Side-chain swaps in a nanobody against an Aim19 homolog

The surface this nanobody covers has two main parts: a largely helical stretch near the target's N-terminus, and a later pair of helices joined by a short loop. The target is the Altered inheritance of mitochondria protein 19 homolog from Schizosaccharomyces, possibly just one domain of it. All structures and binding effects here are computed, not measured.

Target: MENKELRKSYFQRIYQSYIPAYAFGGALIASVPRAFKRPYGGPFVPGCLLCGGFNAIGGLAIASGDLTNGSGICTAWSIAYLMINATKSIKSFRLYPIALTTFATANAVGYGKTFMNEY

Starting nanobody: QVQLVESGGGLVQAGGSLRLSCAASGFTFSIYAMHWYRQAPGKEREWVAAISFFFGTTHYADSVKGRFTISRDNAKNTVYLQMNSLKPEDTAVYYCNVKEYDAYGYAYDYWGQGTQVTVSS

The predicted pose of the binder on its target:
Amino acid sequence: MENKELRKSYFQRIYQSYIPAYAFGGALIASVPRAFKRPYGGPFVPGCLLCGGFNAIGGLAIASGDLTNGSGICTAWSIAYLMINATKSIKSFRLYPIALTTFATANAVGYGKTFMNEY
Amino acid sequence: QVQLVESGGGLVQAGGSLRLSCAASGFTFSIYAMHWYRQAPGKEREWVAAISFFFGTTHYADSVKGRFTISRDNAKNTVYLQMNSLKPEDTAVYYCNVKEYDAYGYAYDYWGQGTQVTVSS
């Protein structure tokens, strides 16, 4: 137990926190007005709401001490976001969609590693 | 301050059943996942079961699936472990646990004192 805590990298430790999940989920919810007006290679409204909402739920699960389910939810929905949005975001050459895709990639990797360590 | 008090342990013959209880205080029980662990003599503490705060979602270690059932009563701030079809290898001290993850990703574990479960042949 003690050695596991001492050996965790900063990257592994931050993806035991609810913060990346809330930040990404919040960013997606905040993206709804742009998705209505001009998505410009970014996510459409259903993607913002579903991926954002479920990342928020995953973050809540982590905050409540359920790291396994929370990290699994965040991993799955970050990957779902990438499957739908990554190519169009990169091809848009716009900062906003690329930033969201970068955030989703970091969360998919980080929470994915956390989930695999818990499973 | 967080307090967890386990009860319901004892001596039982193989194939028997026991129900463990863990009374919790010092935190908002209804919004936290609860865990059971066990530790046999000379072995490392191992995870047994967990129950989430929402929808009562449950998870079990492979060694106890189908035999143990975790449940919670938020009105009584109590988590239960129903242990059926007990085997001698289930002999251990059983611990109740609640976990907290902070904004920086540090994990904090809170443990009870444990209750002894002994399964005889």

Numbering is sequential along each chain, with no antibody scheme applied. At the start, the binder's CDR1 and CDR2 lie along target residues L60 to N69. Its CDR3 follows target R13 to I19, with binder Y101 touching both patches. Each mutant is made from, and compared with, the best design so far.

H59K, in CDR2, is predicted to be tolerated, with no real gain or loss. The histidine rests on target N69 and hydrogen-bonds to it, whereas lysine only grazes target T68. Binder A33 also loses touch with target D66. These contacts appear dispensable, and the starting design stays.

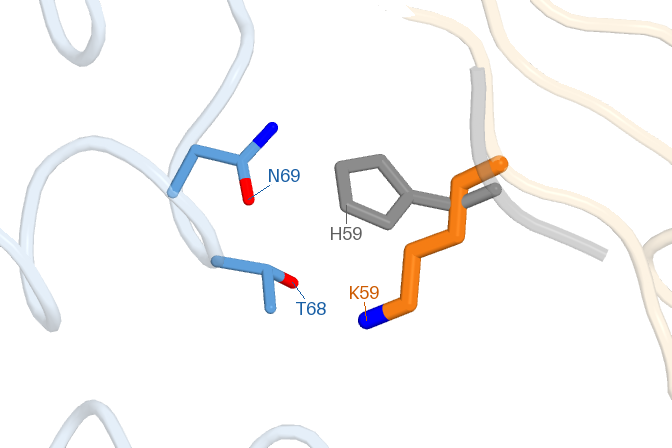
H59K beside target T68 and N69, with the old side chain gray, the new one orange and target residues blue. The close-ups each come from a single predicted structure, whose polar contacts are dashed; a bond that most other predictions lack is treated as absent in the text.

G105E, Y106H and A107Y, all in CDR3, are together predicted to be severely damaging. Before the swaps, G105 makes a backbone hydrogen bond to target Q16, Y106 lies against target R13, and A107 has no stable contact. The mutant has no reliable pose, and no single swap can be blamed.

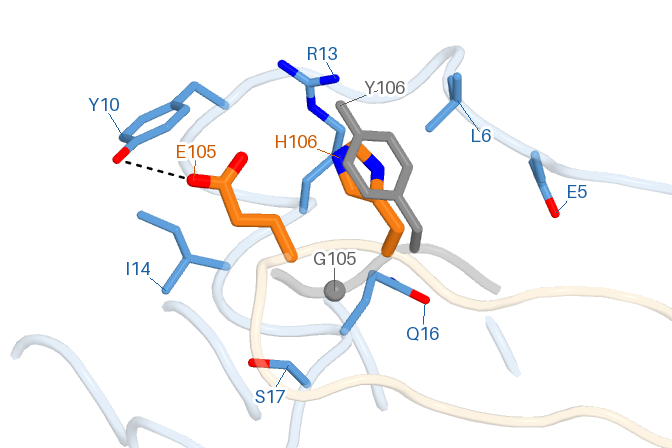
G105E and Y106H near target R13, Q16 and S17.

With Y32F in CDR1 and Y104D in CDR3, the nanobody is predicted to bind more tightly. Phenylalanine sits on target S64 as tyrosine does. Y104 only brushes the target, while D104 forms a backbone hydrogen bond with target R13. An acidic residue may suit that arginine's neighborhood, though the swaps are not separated. Both are carried forward.

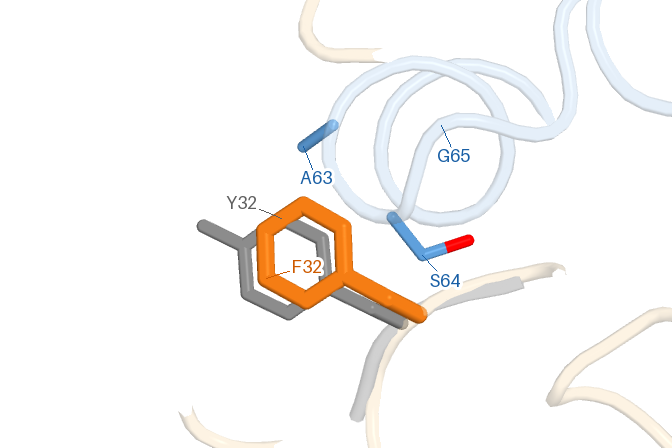
Y32F beside target A63, S64 and G65.

Pairing F54Q in CDR2 with A103G in CDR3 has a strongly negative predicted effect. Binder F54 covers target L60 and A61, and A103 nestles against target Y18 and I19 while its backbone bonds to S17. Both swaps remove nonpolar surface, which may be why no credible complex emerges.

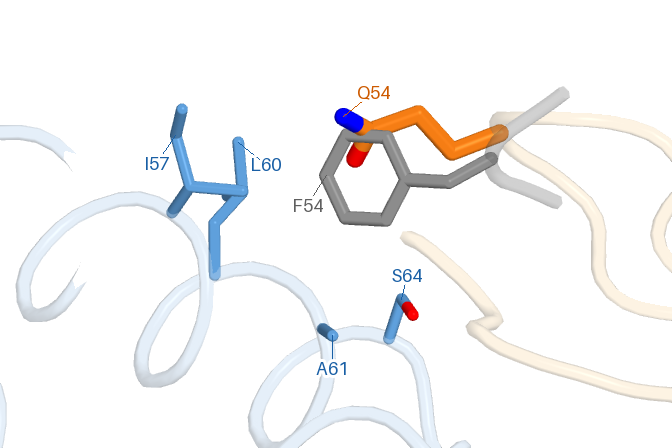
F54Q, placed on the earlier pose, near target L60 and A61.

S52D, in CDR2, leaves the nanobody far less likely to bind, by the model. Serine sits at the edge of contact with target D66 and N69, and the mutant cannot be placed with confidence. A second carboxylate near D66 plausibly causes repulsion, though crowding could also contribute.

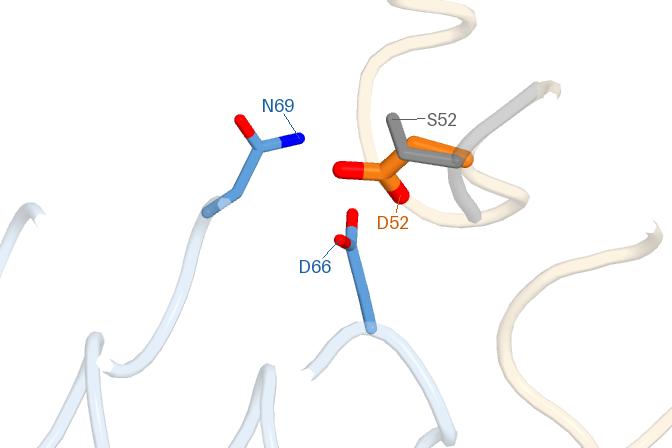
S52D, placed on the earlier pose, near target D66 and N69.

F54I is predicted to be advantageous. Isoleucine touches the same target residues as phenylalanine, L60 and A61, so the contacts alone do not explain the gain. A compact, branched hydrocarbon may fit this nonpolar helix face better than a flat ring. The swap is kept.

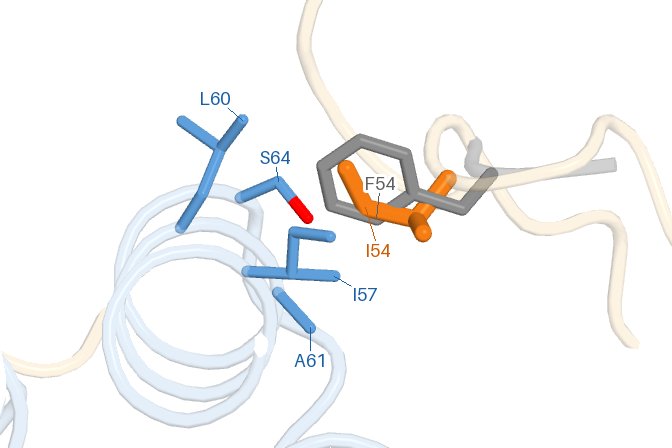
F54I against target L60 and A61.

The mutant carrying G105Y and Y106F is predicted to bind far more weakly and has no dependable pose. Y106F removes only a hydroxyl from the ring lying on target R13. G105Y adds a whole ring where the backbone meets target Q16, making it the likelier culprit.

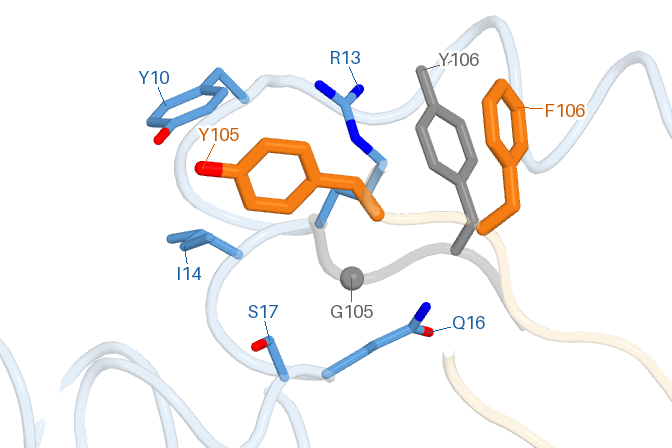
G105Y and Y106F, placed on the earlier pose, near target R13 and Q16.

For Y101R the predicted effect is negative. Tyrosine spans target Q16, I62, G65 and L67. Arginine keeps I62 and L67 and adds a backbone hydrogen bond with target A63. CDR1 gains contacts, but binder F53 leaves target S64, I54 leaves L60, and D102 loses its bond to S17. The ring may seat the binder better across both patches, and it stays.

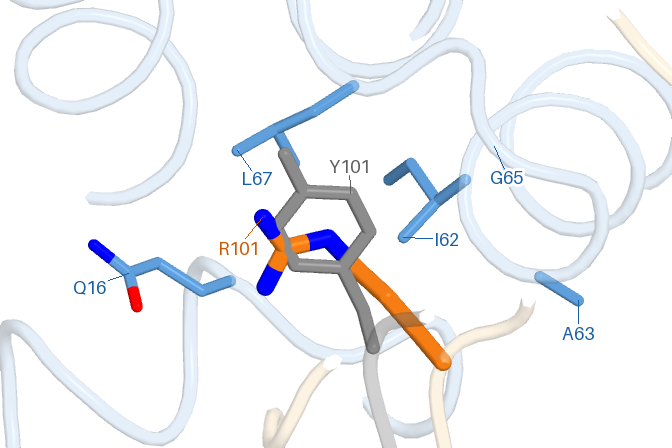
Y101R among target Q16, I62, A63, G65 and L67.

Y101L with Y106Q is predicted to be highly damaging. The swaps remove two aromatic rings, one between the patches and one on target R13, and no trustworthy pose remains. Smaller side chains probably cover these surfaces less well, but their separate effects are unknown.

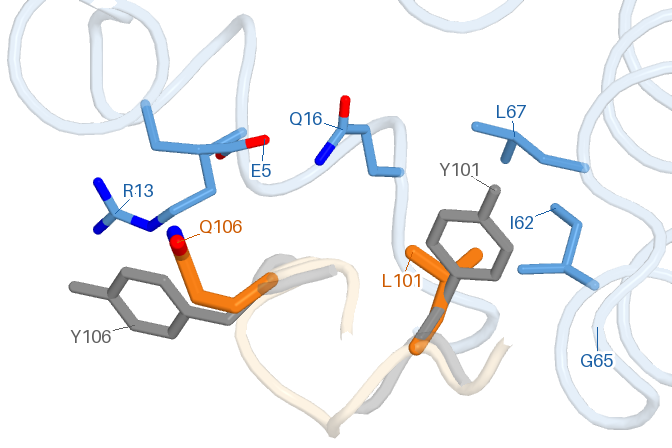
Y101L and Y106Q, placed on the earlier pose, near target R13, I62 and L67.

F32R, H59R and A107S, one in each CDR, make the nanobody more likely to bind, by the model. R32 still rests on target S64 and now hydrogen-bonds to its backbone. R59 trades a faint touch on target N69 for contact with T68 and a salt bridge to D66. S107 offers a hydroxyl that bonds to target E5, which alanine cannot do. Binder A33 also meets target D66, and binder T57 bonds to N69. These donors plausibly suit the exposed oxygens, though credit is shared. All three swaps are adopted.

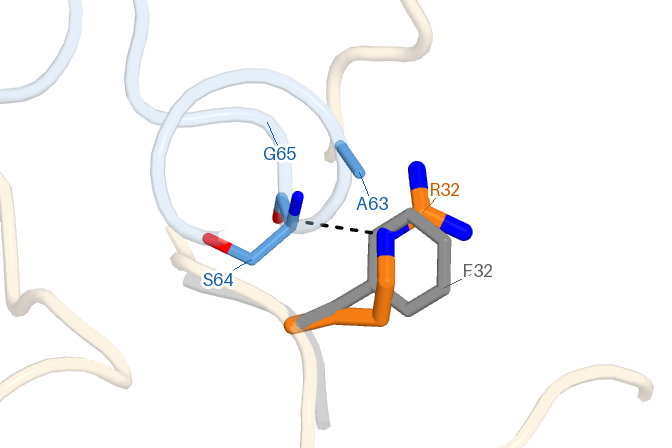
F32R beside target A63, S64 and G65.

Combining Y101F, D102G and A103M has a sharply negative predicted effect, with no convincing pose. Beforehand, Y101 lies on target I62, G65 and L67, and the backbones of binder D102 and A103 both bond to target S17. Glycine may loosen this segment, or methionine may crowd target Y18 and I19.

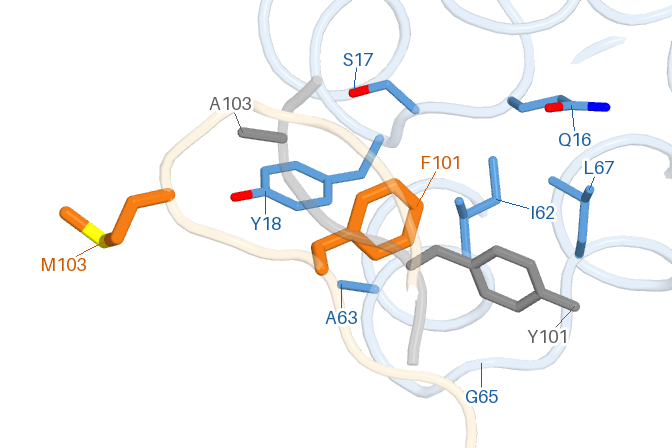
Y101F and A103M near target S17, Y18, I62 and L67.

G105L alone is predicted to be very damaging. Glycine's backbone bonds to target Q16, while the leucine mutant finds no reliable placement. This isolates position 105 and suggests that it lacks room for a bulky side chain, or needs a backbone bend that glycine adopts most easily.

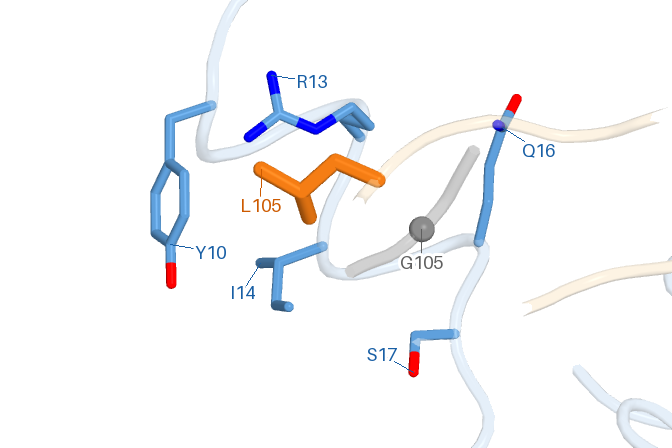
G105L, placed on the earlier pose, near target R13, Q16 and S17.

With I31H, I54M and G105W, the nanobody is far less likely to bind, by the model, and its pose is unresolved. Binder I31 only skims target S64, and I54 covers target L60 and A61. Losing the glycine by target Q16 could account for the result, so little is learned about the other swaps.

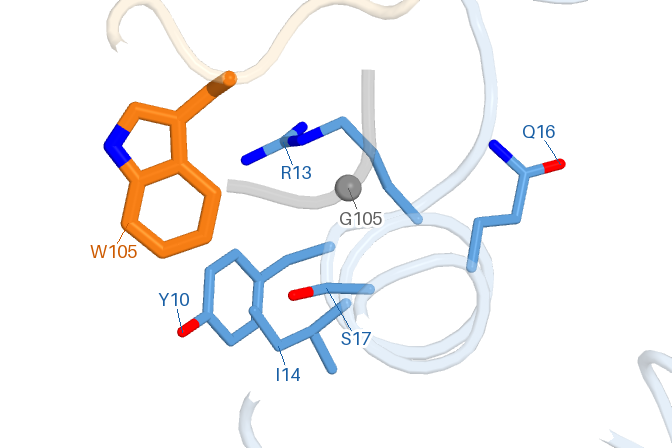
G105W, placed on the earlier pose, near target R13, Q16 and S17.

The mutant with R32Y, Y101R and D104Y is predicted to bind more weakly. Y32 stays on target S64 without the hydrogen bond, and Y104 gives up the bond to target R13. R101 again bonds to target A63. Binder I31, F53 and K99 gain contacts on the later patch, but I54 leaves target L60, and CDR3 loses its bonds from D102 to target S17 and from G105 to Q16. As with Y101R alone, added contacts seem not to offset a loosened CDR3.

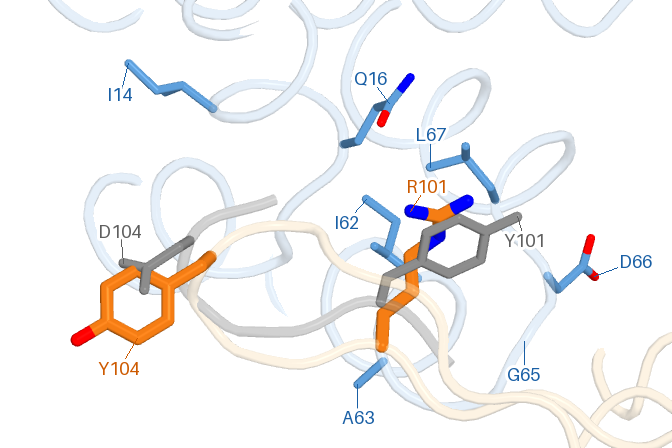
Y101R and D104Y near target Q16, I62, A63 and L67.

The predicted effect of G105Q is strongly negative. No credible pose replaces the one in which glycine bonds to target Q16. Polar glutamine fares as poorly as nonpolar leucine, pointing to size or backbone shape as the constraint.

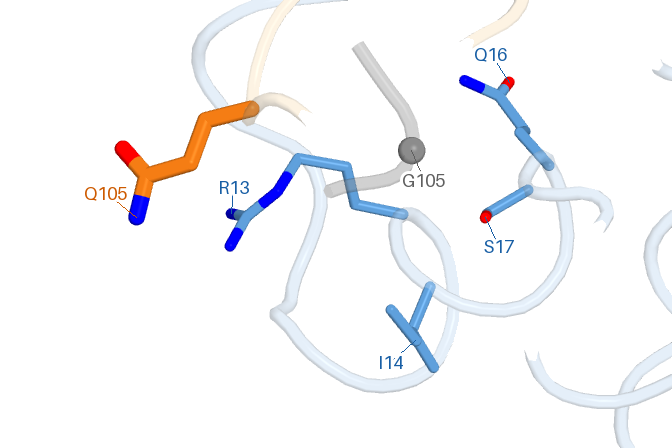
G105Q, placed on the earlier pose, near target R13, Q16 and S17.

S52R, Y101I and D104Y together are predicted to be severely damaging. The binder takes a different pose. S52 hydrogen-bonds to target D66, but R52 bonds to the backbone of target F115. I101 drops target I62 and G65 and touches Q16, L67 and Y119, while Y104 keeps the R13 bond and meets target Y18. Even a charge complementary to D66 does not preserve the pose, although any of the swaps could be responsible.

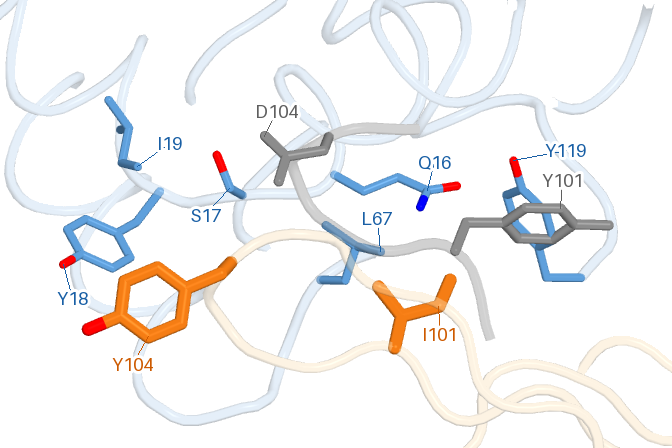
Y101I and D104Y near target Q16, Y18, L67 and Y119, with the old binder laid onto the new pose.

T57Q with S107V is predicted to be tolerated, leaving the design about level. Glutamine in CDR2 bonds to target N69 as threonine does, while valine loses serine's bond to target E5. That bond seems to matter little, unless the swaps offset each other. Neither is kept.

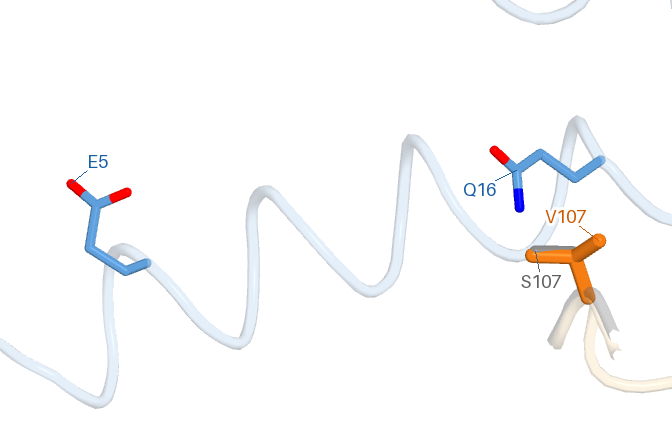
S107V near target E5 and Q16.

H35Y, in CDR1, is predicted to be advantageous. Both side chains hydrogen-bond to the backbone of target G65, so no new contact explains the gain. The longer tyrosine may reach this loop with better geometry. It joins the best design so far.

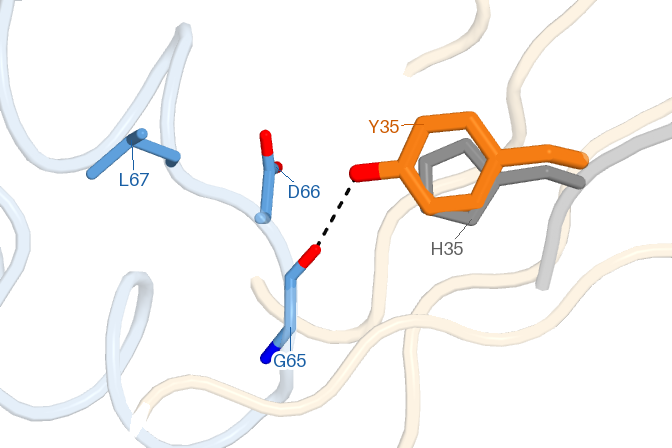
H35Y beside target G65, D66 and L67.

I31Q, also in CDR1, makes the nanobody much less likely to bind, by the model, with no dependable pose. Isoleucine hardly touches target S64, so the contacts do not explain the drop. It may help shape its own loop, and it is retained.

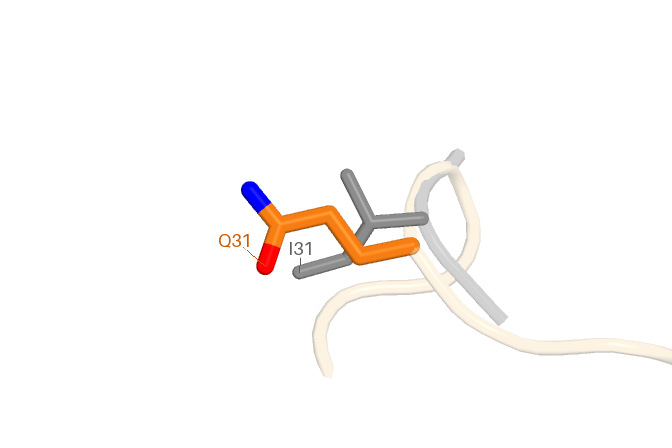
I31Q, placed on the earlier pose, with no target residue close enough to draw.

The best design overall carries Y32R, H35Y, F54I, H59R, Y104D and A107S. It has a confidently modelled interface and is predicted to bind far more tightly than the start.

Final nanobody: QVQLVESGGGLVQAGGSLRLSCAASGFTFSIRAMYWYRQAPGKEREWVAAISFIFGTTRYADSVKGRFTISRDNAKNTVYLQMNSLKPEDTAVYYCNVKEYDADGYSYDYWGQGTQVTVSS

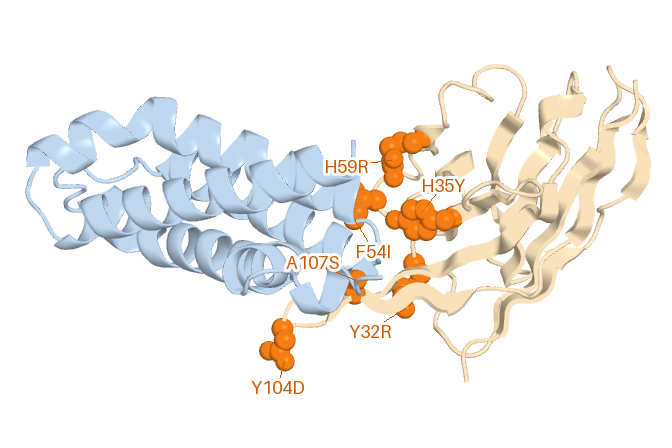
The final complex, with the target pale blue, the binder pale orange and the side chains that differ from the start as orange spheres.

The predictions favor a binder whose CDR3 backbone, from position 102 to 105, hydrogen-bonds along target R13, Q16 and S17. Glycine at 105 is the clearest requirement. The favored loop also has tyrosine at 101 across target I62, G65 and L67, alanine at 103 by Y18 and I19, aspartate at 104 and tyrosine at 106 by R13, though the last three are varied only alongside other swaps.

On the later patch, the predictions favor compact, nonpolar isoleucine at binder 54 over target L60 and A61, and hydrogen-bond donors, arginine at 32 and tyrosine at 35, facing the backbone of target S64 and G65. Binder positions 57, 59 and 107 look more permissive, and the R59 salt bridge is absent from the final model. The predictions argue against replacing G105, putting arginine at 101, placing aspartate at 52 beside target D66, or putting glutamine at 31 despite that position's slight contact.